# A Binder Workshop: Nif11 Domain-Containing Protein

The target is a Nif11 domain-containing protein from Nostocales; the sequence used may be one domain of it.

Target sequence: MNESLNAAQSELQVMEFLAAALQDKVLLDQLMEAMGAKDNAAIITMAVEHGYNFSQESLHQGLTKIFHLMTPIMQEQNLAVSEE

Starting binder, a minibinder of 86 residues: SEEEEEEILEEIQELVEELMEEVEELEEEVPPEELEEEIMKAIRKSIKKLDKKLRKRGLPKKDRKKYIGIQTFYIVIDLYLHFHSQ

Every structure here, and every effect on binding, is a plausible estimate from a structure prediction model; nothing has been measured.

## Y80I

Problem: Residue 80 lies near the end of the binder's helix 3. Assume Y80I is introduced. Is binding to the target predicted to drop?

Solution: No, it is predicted to rise, and the swap is carried forward into the parent. Tyr80 hydrogen-bonds to target Glu11 and also touches target Met15. Ile80 gives up Glu11, keeps Met15 and adds target Lys65 and Leu69. A likely reason is that a purely greasy side chain suits Met15 and Leu69 better than one carrying a hydroxyl. Elsewhere, binder Tyr74 gains a hydrogen bond to the backbone of target Leu22, while binder Arg55 loses its contact with target Glu84.

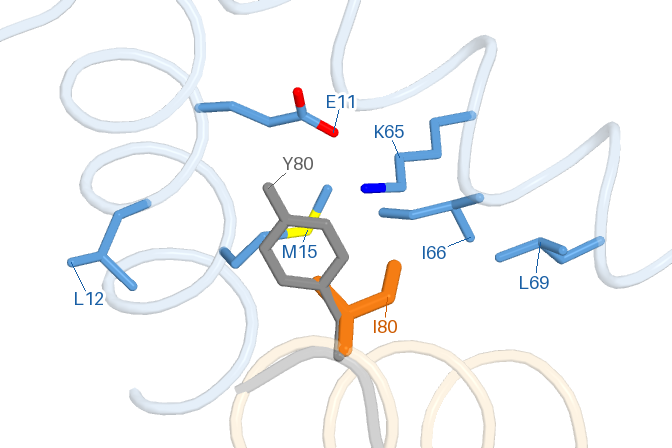
Close-up of Y80I, with the old side chain in gray, the new one in orange and target residues, including Met15, Lys65 and Leu69, in blue. Here and below, any dashes link polar atoms that lie close in one sampled model; the description keeps to bonds found in a majority of the models.

## R44K and I77V

Problem: This mutant pairs a swap on helix 2, R44K, with one on helix 3, I77V. Is the pair likely to strengthen binding?

Solution: No, the prediction is probably neutral, so the parent keeps Arg44 and Ile77. Both swaps are conservative. Lys44 holds the same salt bridge to target Glu76 that Arg44 makes, because the positive charge is retained. Val77 still rests against target Leu18, Ala19 and Ile66, and picks up Met15. With charge and greasiness both preserved, a level result is unsurprising, though the pair cannot show what either swap does alone.

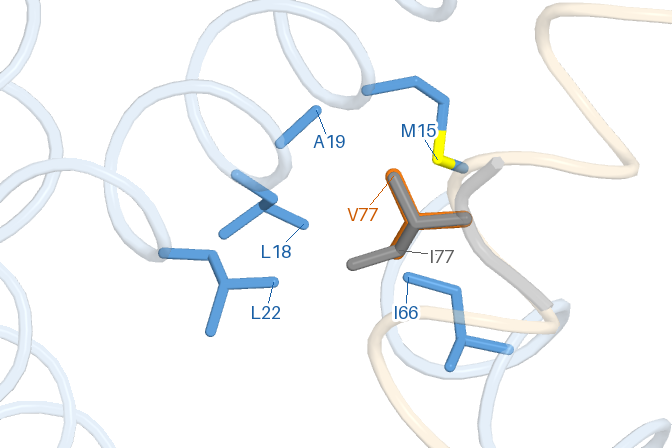
Close-up of I77V, with target residues Met15, Leu18, Ala19, Leu22 and Ile66.

## K65Y and F73V

Problem: Both swaps fall on helix 3. Residue 65 is near its start and residue 73 near its middle. Does the pair leave binding intact?

Solution: No, it is predicted to impair binding badly, and the parent is kept. In the parent, Phe73 reaches target Leu22, Met35, Ile66, Phe67 and Met70. Val73 loses Met35, Phe67 and Met70, touching Met15, Leu18 and Ala19 instead as the whole modelled pose shifts. Tyr65 does gain a firmer contact with target Met74. The smaller Val73 may fill the greasy site poorly, but the two swaps arrive together, so the blame cannot be assigned.

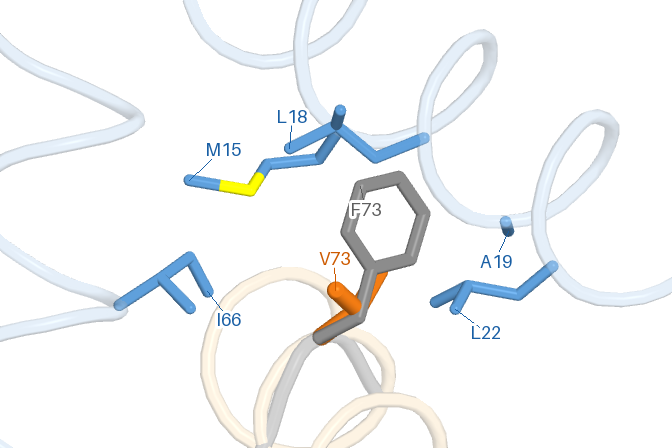
Close-up of F73V, with the old binder laid onto the new pose, beside target residues Met15, Leu18, Ala19, Leu22 and Ile66.

## I80W and H84I

Problem: Residues 80 and 84 sit one helical turn apart at the end of helix 3. Would I80W with H84I be a step backward for this binder?

Solution: Yes, predicted binding worsens by a large margin, and the parent stays put. The contacts do not explain why. Trp80 touches the same target residues as Ile80: Met15, Lys65 and Leu69. Ile84 keeps only a trace of His84's contact with target Leu12, and binder Phe73 even gains target Leu18. One possibility is that Trp is simply too bulky for a place where Ile fits, but the paired swaps leave that open.

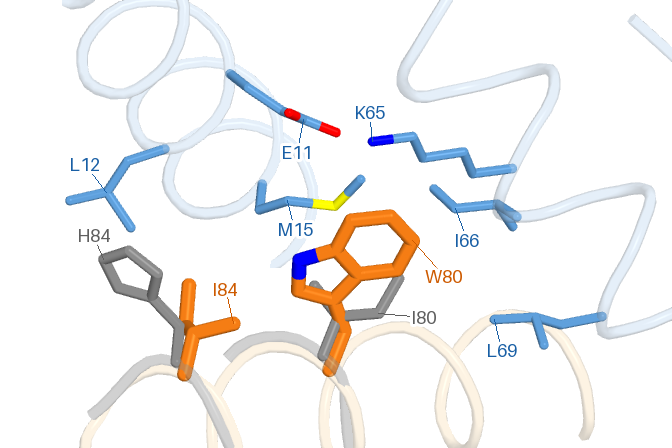
Close-up of I80W and H84I, with target residues including Leu12, Met15, Lys65 and Leu69.

## R64I and Y74W

Problem: Residue 64 is near the start of helix 3 and residue 74 is past its middle. Does this pair make the binder stickier to the target?

Solution: Yes, stickier by prediction, and both swaps join the parent. On paper, polar contacts are lost. Arg64 hydrogen-bonds to the backbone of target Val81, and Ile64 makes no lasting contact at all. Tyr74's hydrogen bond to the backbone of target Leu22 goes too, as does a similar one from binder Gln13. In return, Trp74 stays against Leu22 and adds target Gln23, and binder Phe73 regains Leu18. Trp's larger aromatic surface may outweigh the lost hydrogen bonds, but neither swap is tested alone.

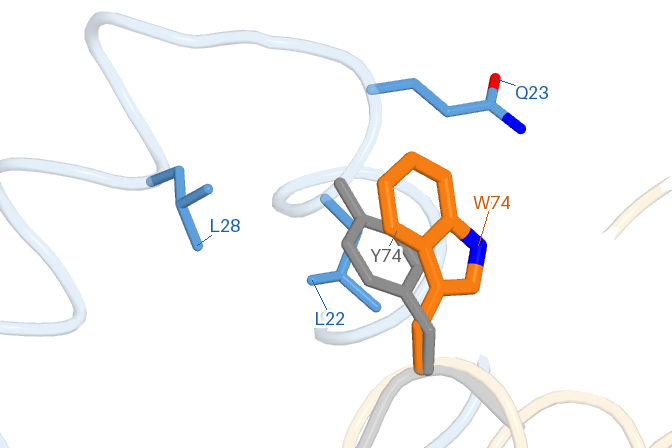
Close-up of Y74W, with target residues Leu22, Gln23 and Leu28.

## K65N

Problem: Residue 65, near the start of helix 3, is now swapped on its own. Is K65N harmful or helpful to the complex with the target?

Solution: Neither; it is predicted to be roughly neutral, and Lys65 remains in the parent. Lys65 only grazes target Asn78, and Asn65 makes no steady contact. With so little at stake in the parent, losing the long charged side chain probably costs little.

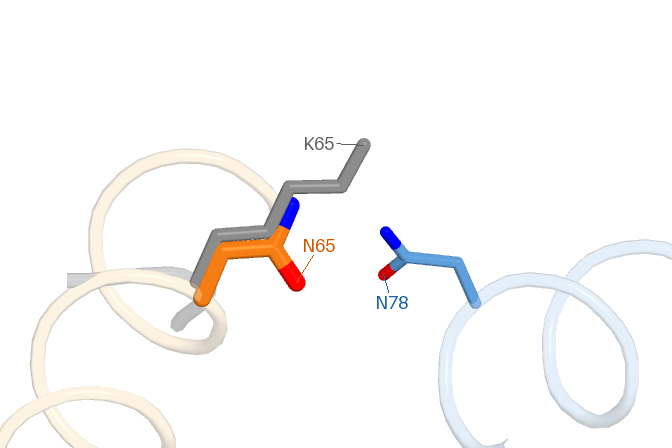
Close-up of K65N, with target residue Asn78.

## V76T

Problem: Residue 76 is on the target-facing side of helix 3. Assume V76T is introduced. Is binding to the target predicted to drop?

Solution: Yes, it is predicted to drop, plainly though not drastically, so Val76 stays. Thr76 touches the same three target residues as Val76: Ile66, Leu69 and Met70. The two side chains are close in size, so the likely difference is polarity, with Thr placing a hydroxyl among greasy neighbors. A new salt bridge between binder Glu2 and target Lys25 does not make up for it in the prediction.

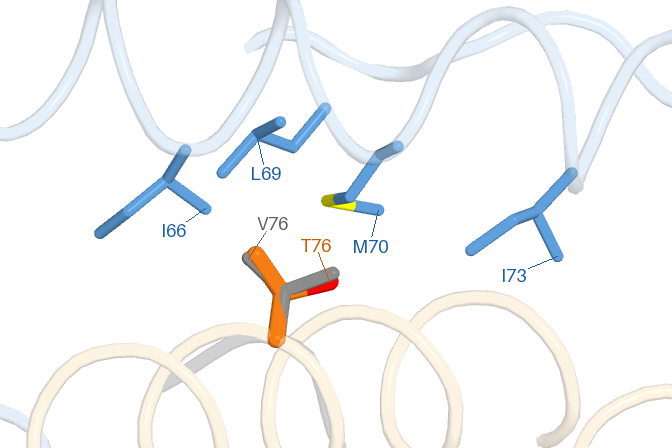
Close-up of V76T, with target residues Ile66, Leu69, Met70 and Ile73.

## K66Y

Problem: Residue 66 is on helix 3, where the parent's Lys makes no steady contact with the target. Is K66Y likely to strengthen binding?

Solution: No, it is probably neutral, and the parent is unchanged. Tyr66 just reaches target Met32, but binder Ile70 loses its own contact with that same Met32. One greasy contact seems to be traded for another, which would fit a level prediction.

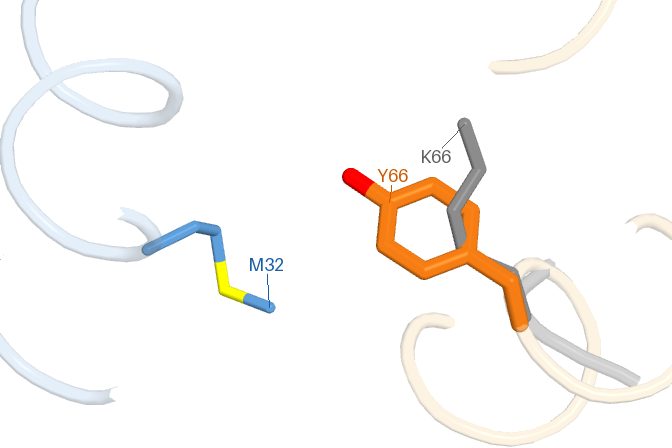
Close-up of K66Y, with target residue Met32.

## L81I

Problem: Residue 81 is near the end of helix 3, next to Ile80. Does L81I leave binding intact?

Solution: Yes, predicted binding is essentially untouched, and the parent keeps Leu81. Leu81 rests on target Met15. Ile81 keeps that contact and adds target Leu12 and Glu16. Elsewhere, binder His84 gains target Ala8 while binder Phe73 loses Leu18. Leu and Ile are equally greasy and the same size, so a small reshuffle with no net effect is plausible.

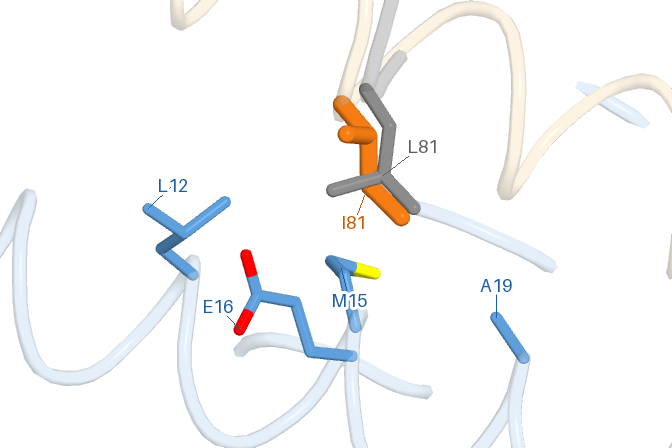
Close-up of L81I, with target residues Leu12, Met15, Glu16 and Ala19.

## K65N and G69W

Problem: K65N returns, now joined by G69W one turn further along helix 3. Would the pair be a step backward for this binder?

Solution: No, it is a predicted step forward, and both swaps enter the parent. Gly69 has no side chain to offer and only brushes target Met70 and Met74. Trp69 lies against target Met32, Phe67, Met70, Met74 and Val81. Asn65 now touches target Leu79. Binder Ile68 loses Met74 and Phe73 loses Phe67. Since K65N alone is level in this same parent, the gain points to G69W, probably through its large new greasy surface, although some cooperation between the two is possible.

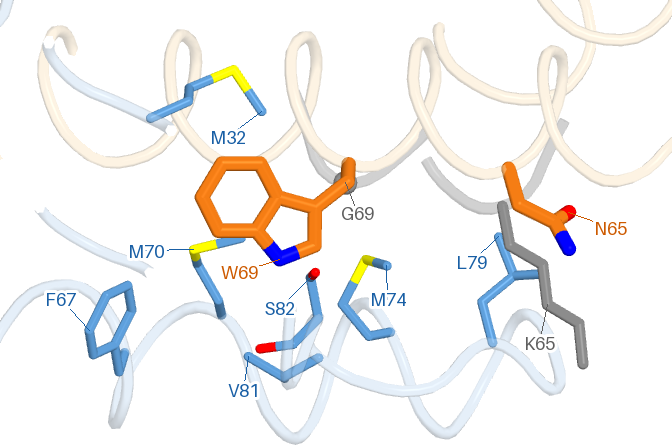
Close-up of G69W and K65N, with target residues including Met32, Phe67, Met70, Met74, Leu79 and Val81.

## M40V

Problem: Residue 40 is on helix 2, where Met40 touches target Ile73. Does M40V make this binder stickier to the target?

Solution: No, it is predicted to be about equally sticky, and Met40 stays in the parent. The shorter Val40 makes no steady contact with the target, so the contact with Ile73 is gone. That the prediction holds level suggests this single greasy touch at the edge of helix 2's contacts contributes little.

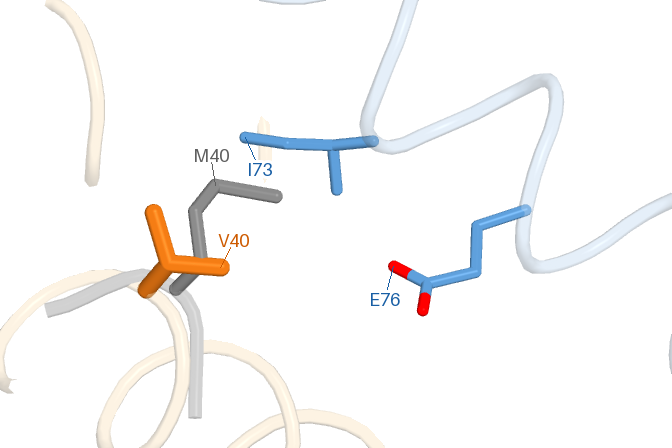
Close-up of M40V, with target residues Ile73 and Glu76.

## N65V and I80N

Problem: These swaps sit at opposite ends of helix 3, and they exchange characters: residue 65 turns greasy and residue 80 turns polar. Is the pair harmful or helpful to the complex with the target?

Solution: Harmful, by a large predicted margin, so the parent is retained. The model does not settle on a trustworthy bound arrangement, which leaves no new contacts to read. In the parent, Asn65 touches target Leu79, and Ile80 touches Met15, Lys65 and Leu69. A polar Asn80 is likely a poor match for Met15 and Leu69, but N65V is never tried alone, so its share is unknown.

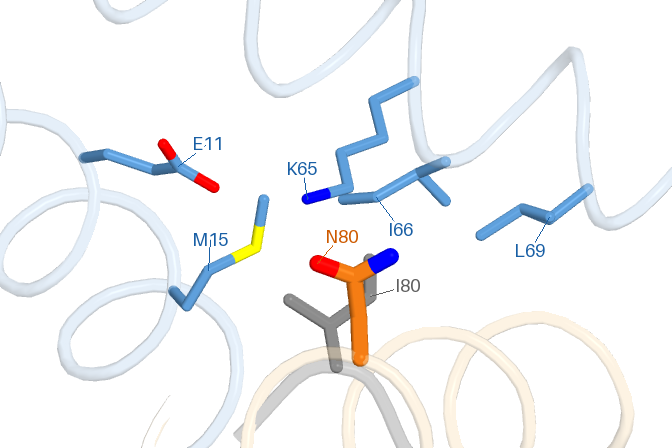
Close-up of I80N, with the variant laid onto the earlier design's pose, beside target residues including Met15, Lys65 and Leu69.

## M40G and F73I

Problem: One swap strips the side chain from residue 40 on helix 2; the other replaces the aromatic ring at residue 73 on helix 3. Assume both are introduced. Is binding to the target predicted to drop?

Solution: Yes, it is predicted to drop steeply, and the parent is kept. Again the model offers no reliable bound pose, so the new contacts cannot be described. What is at risk is clear from the parent: Phe73 touches target Leu18, Leu22, Met35, Ile66 and Met70, while Met40 touches only Ile73. Ile73 is greasy but smaller than Phe and lacks its ring, a plausible weakness. M40G may also contribute, since Gly tends to loosen helices.

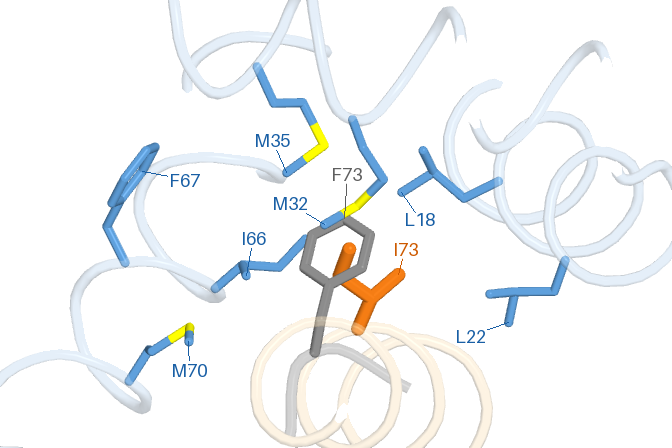
Close-up of F73I, with target residues including Leu18, Leu22, Met35, Ile66 and Met70.

## H84V

Problem: Residue 84 is close to the binder's final residue, and His84 touches target Leu12. Is H84V likely to strengthen binding?

Solution: No, it is probably neutral, and His84 stays. Val84 makes no steady contact, so the touch on Leu12 disappears without a predicted penalty. The smaller side chain probably does not reach as far, and this end of the helix seems to matter little.

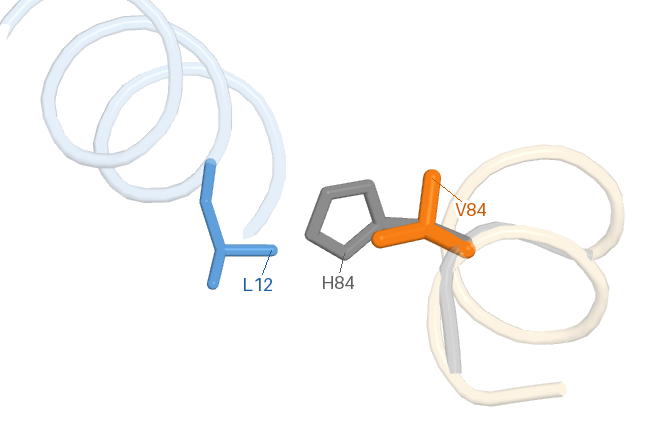
Close-up of H84V, with target residue Leu12.

## N65Q and L81I

Problem: L81I comes back, this time with N65Q at the other end of helix 3. Does the pair leave binding intact?

Solution: Yes, predicted binding is essentially untouched, and the parent does not change. Gln65 loses Asn65's contact with target Leu79. Ile81 again touches Leu12, Met15 and Glu16. Farther off, binder Arg55 gains a salt bridge with target Glu84, but binder Asp51 brings a like charge near that same Glu84. Ile68 trades Leu79 for Gln77, and Trp69 loses Val81. These small gains and losses plausibly cancel.

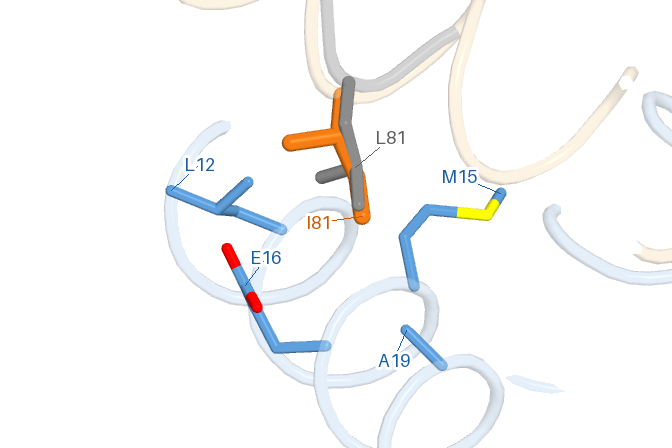
Close-up of L81I, with target residues Leu12, Met15, Glu16 and Ala19.

## E6R

Problem: Residue 6 is near the start of helix 1, and E6R reverses its charge. Would this be a step backward for the binder?

Solution: No, the prediction is more like standing still, and Glu6 is kept. Both Glu6 and Arg6 make only a glancing contact with target Lys25. Arg and Lys are both positive, so some repulsion might be expected, but the contact is probably too slight for the charge to count.

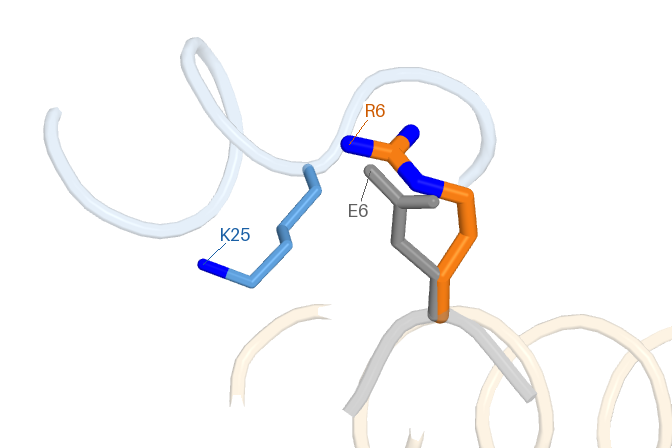
Close-up of E6R, with target residue Lys25.

## E5V

Problem: Residue 5 is the neighbor on helix 1. Does E5V make this binder stickier to the target?

Solution: No, it is predicted to be about equally sticky, and Glu5 stays in the parent. Glu5 has a salt bridge with target Lys25 but also sits close to target Asp29, which carries the same negative charge. Val5 still touches Lys25 but has no charge. The swap therefore removes an attraction and a repulsion together, which may be why little changes.

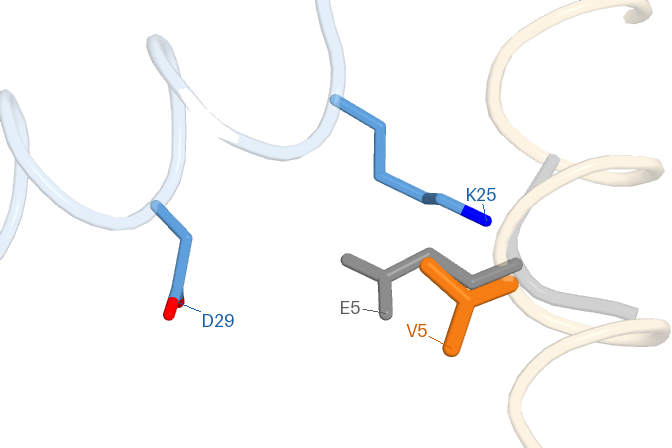
Close-up of E5V, with target residues Lys25 and Asp29.

## I43Y and F73H

Problem: Residue 43 on helix 2 gains a larger, aromatic side chain, while residue 73 on helix 3 takes a smaller, more polar ring. Is the pair harmful or helpful to the complex with the target?

Solution: Harmful, and the predicted loss is large, so the parent stands. No dependable bound pose emerges, so the new contacts are unknown. In the parent, Ile43 touches target Ile73, and Phe73 lies among Leu18, Leu22, Met35, Ile66 and Met70. His is aromatic like Phe, but its polarity probably suits those greasy neighbors badly. I43Y may share the blame.

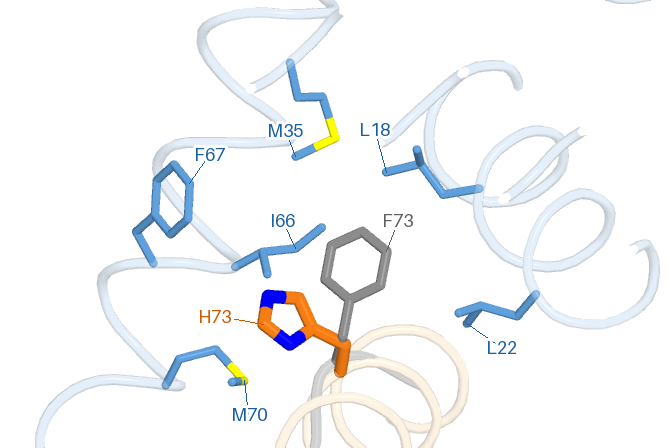
Close-up of F73H, with target residues including Leu18, Leu22, Met35, Ile66 and Met70.

## I43V and F73V

Problem: F73V returns, paired now with the mild helix 2 swap I43V. Assume both are introduced. Is binding to the target predicted to drop?

Solution: Yes, it is predicted to drop far, and neither swap is adopted. Val43 keeps Ile43's contact with target Ile73. Val73, however, holds on to Met70 alone, losing Leu18, Leu22, Met35 and Ile66. Other contacts go as well: binder Leu9 loses target Leu28, and Trp69 loses Met32 and Val81. The small Val73 probably leaves much of the greasy site uncovered. The contacts point to residue 73, though the pairing prevents proof.

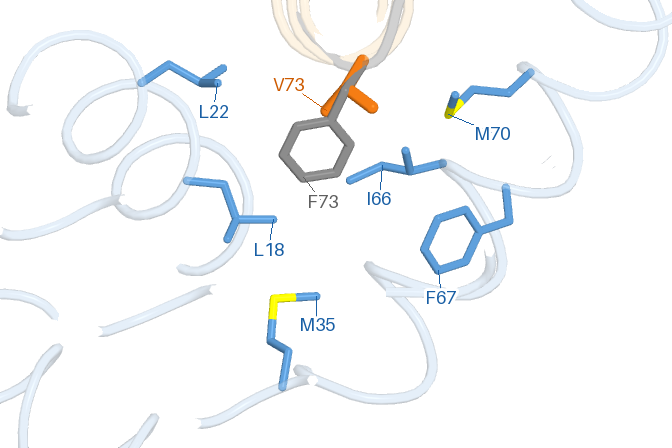
Close-up of F73V, with target residues including Leu18, Leu22, Met35, Ile66 and Met70.

## The final design

The best design is the last parent, which carries Y80I, R64I, Y74W, K65N and G69W. It is predicted to bind far better than the starting binder, and its modelled interface is confident.

Final binder sequence: SEEEEEEILEEIQELVEELMEEVEELEEEVPPEELEEEIMKAIRKSIKKLDKKLRKRGLPKKDINKYIWIQTFWIVIDLILHFHSQ

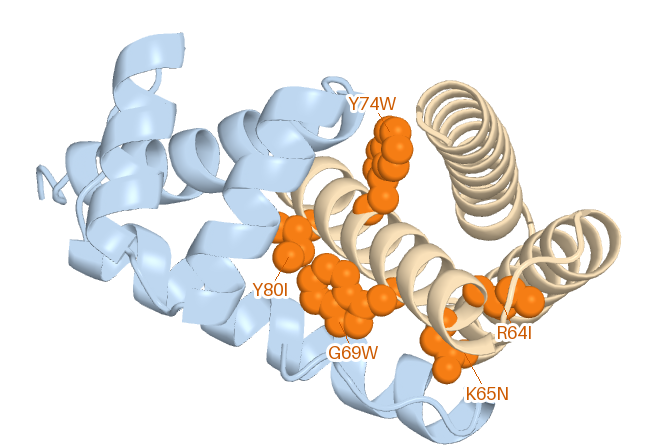
The whole final complex, with the target in pale blue, the binder in pale orange and the side chains that differ from the start as orange spheres.

## What this target wants from a binder

The predictions favor a binder whose helix 3 lays a continuous greasy face across the target.

Residue 73 appears to be the anchor. Phe is favored there, among target Leu18, Leu22, Met35, Ile66 and Met70. Val, Ile and His all coincide with large predicted losses, although each comes with a second swap.

Around it, residue 69 favors a broad Trp over Gly, and residue 74 carries Trp in the best design, though that swap is tested only alongside R64I. Residue 76 favors Val; adding a hydroxyl there costs binding. Residue 80 favors a mid-sized greasy side chain: Ile improves on Tyr, while the mutants carrying Trp or Asn fare far worse, each with a partner swap.

Other positions look forgiving. Residue 81 accepts Leu or Ile. Residue 65 accepts Lys or Asn, and Gln in a pair. Residues 5, 6, 40, 66 and 84 each tolerate the one swap tried alone. On helix 2, a positive charge at residue 44 can pair with target Glu76, and Lys seems to serve as well as Arg.

What to avoid, then, is shrinking residue 73 or placing polar groups in the greasy center of helix 3. Contact lists also need care: I80W keeps its contacts in a mutant that fares far worse, while M40V and H84V lose theirs at no predicted cost.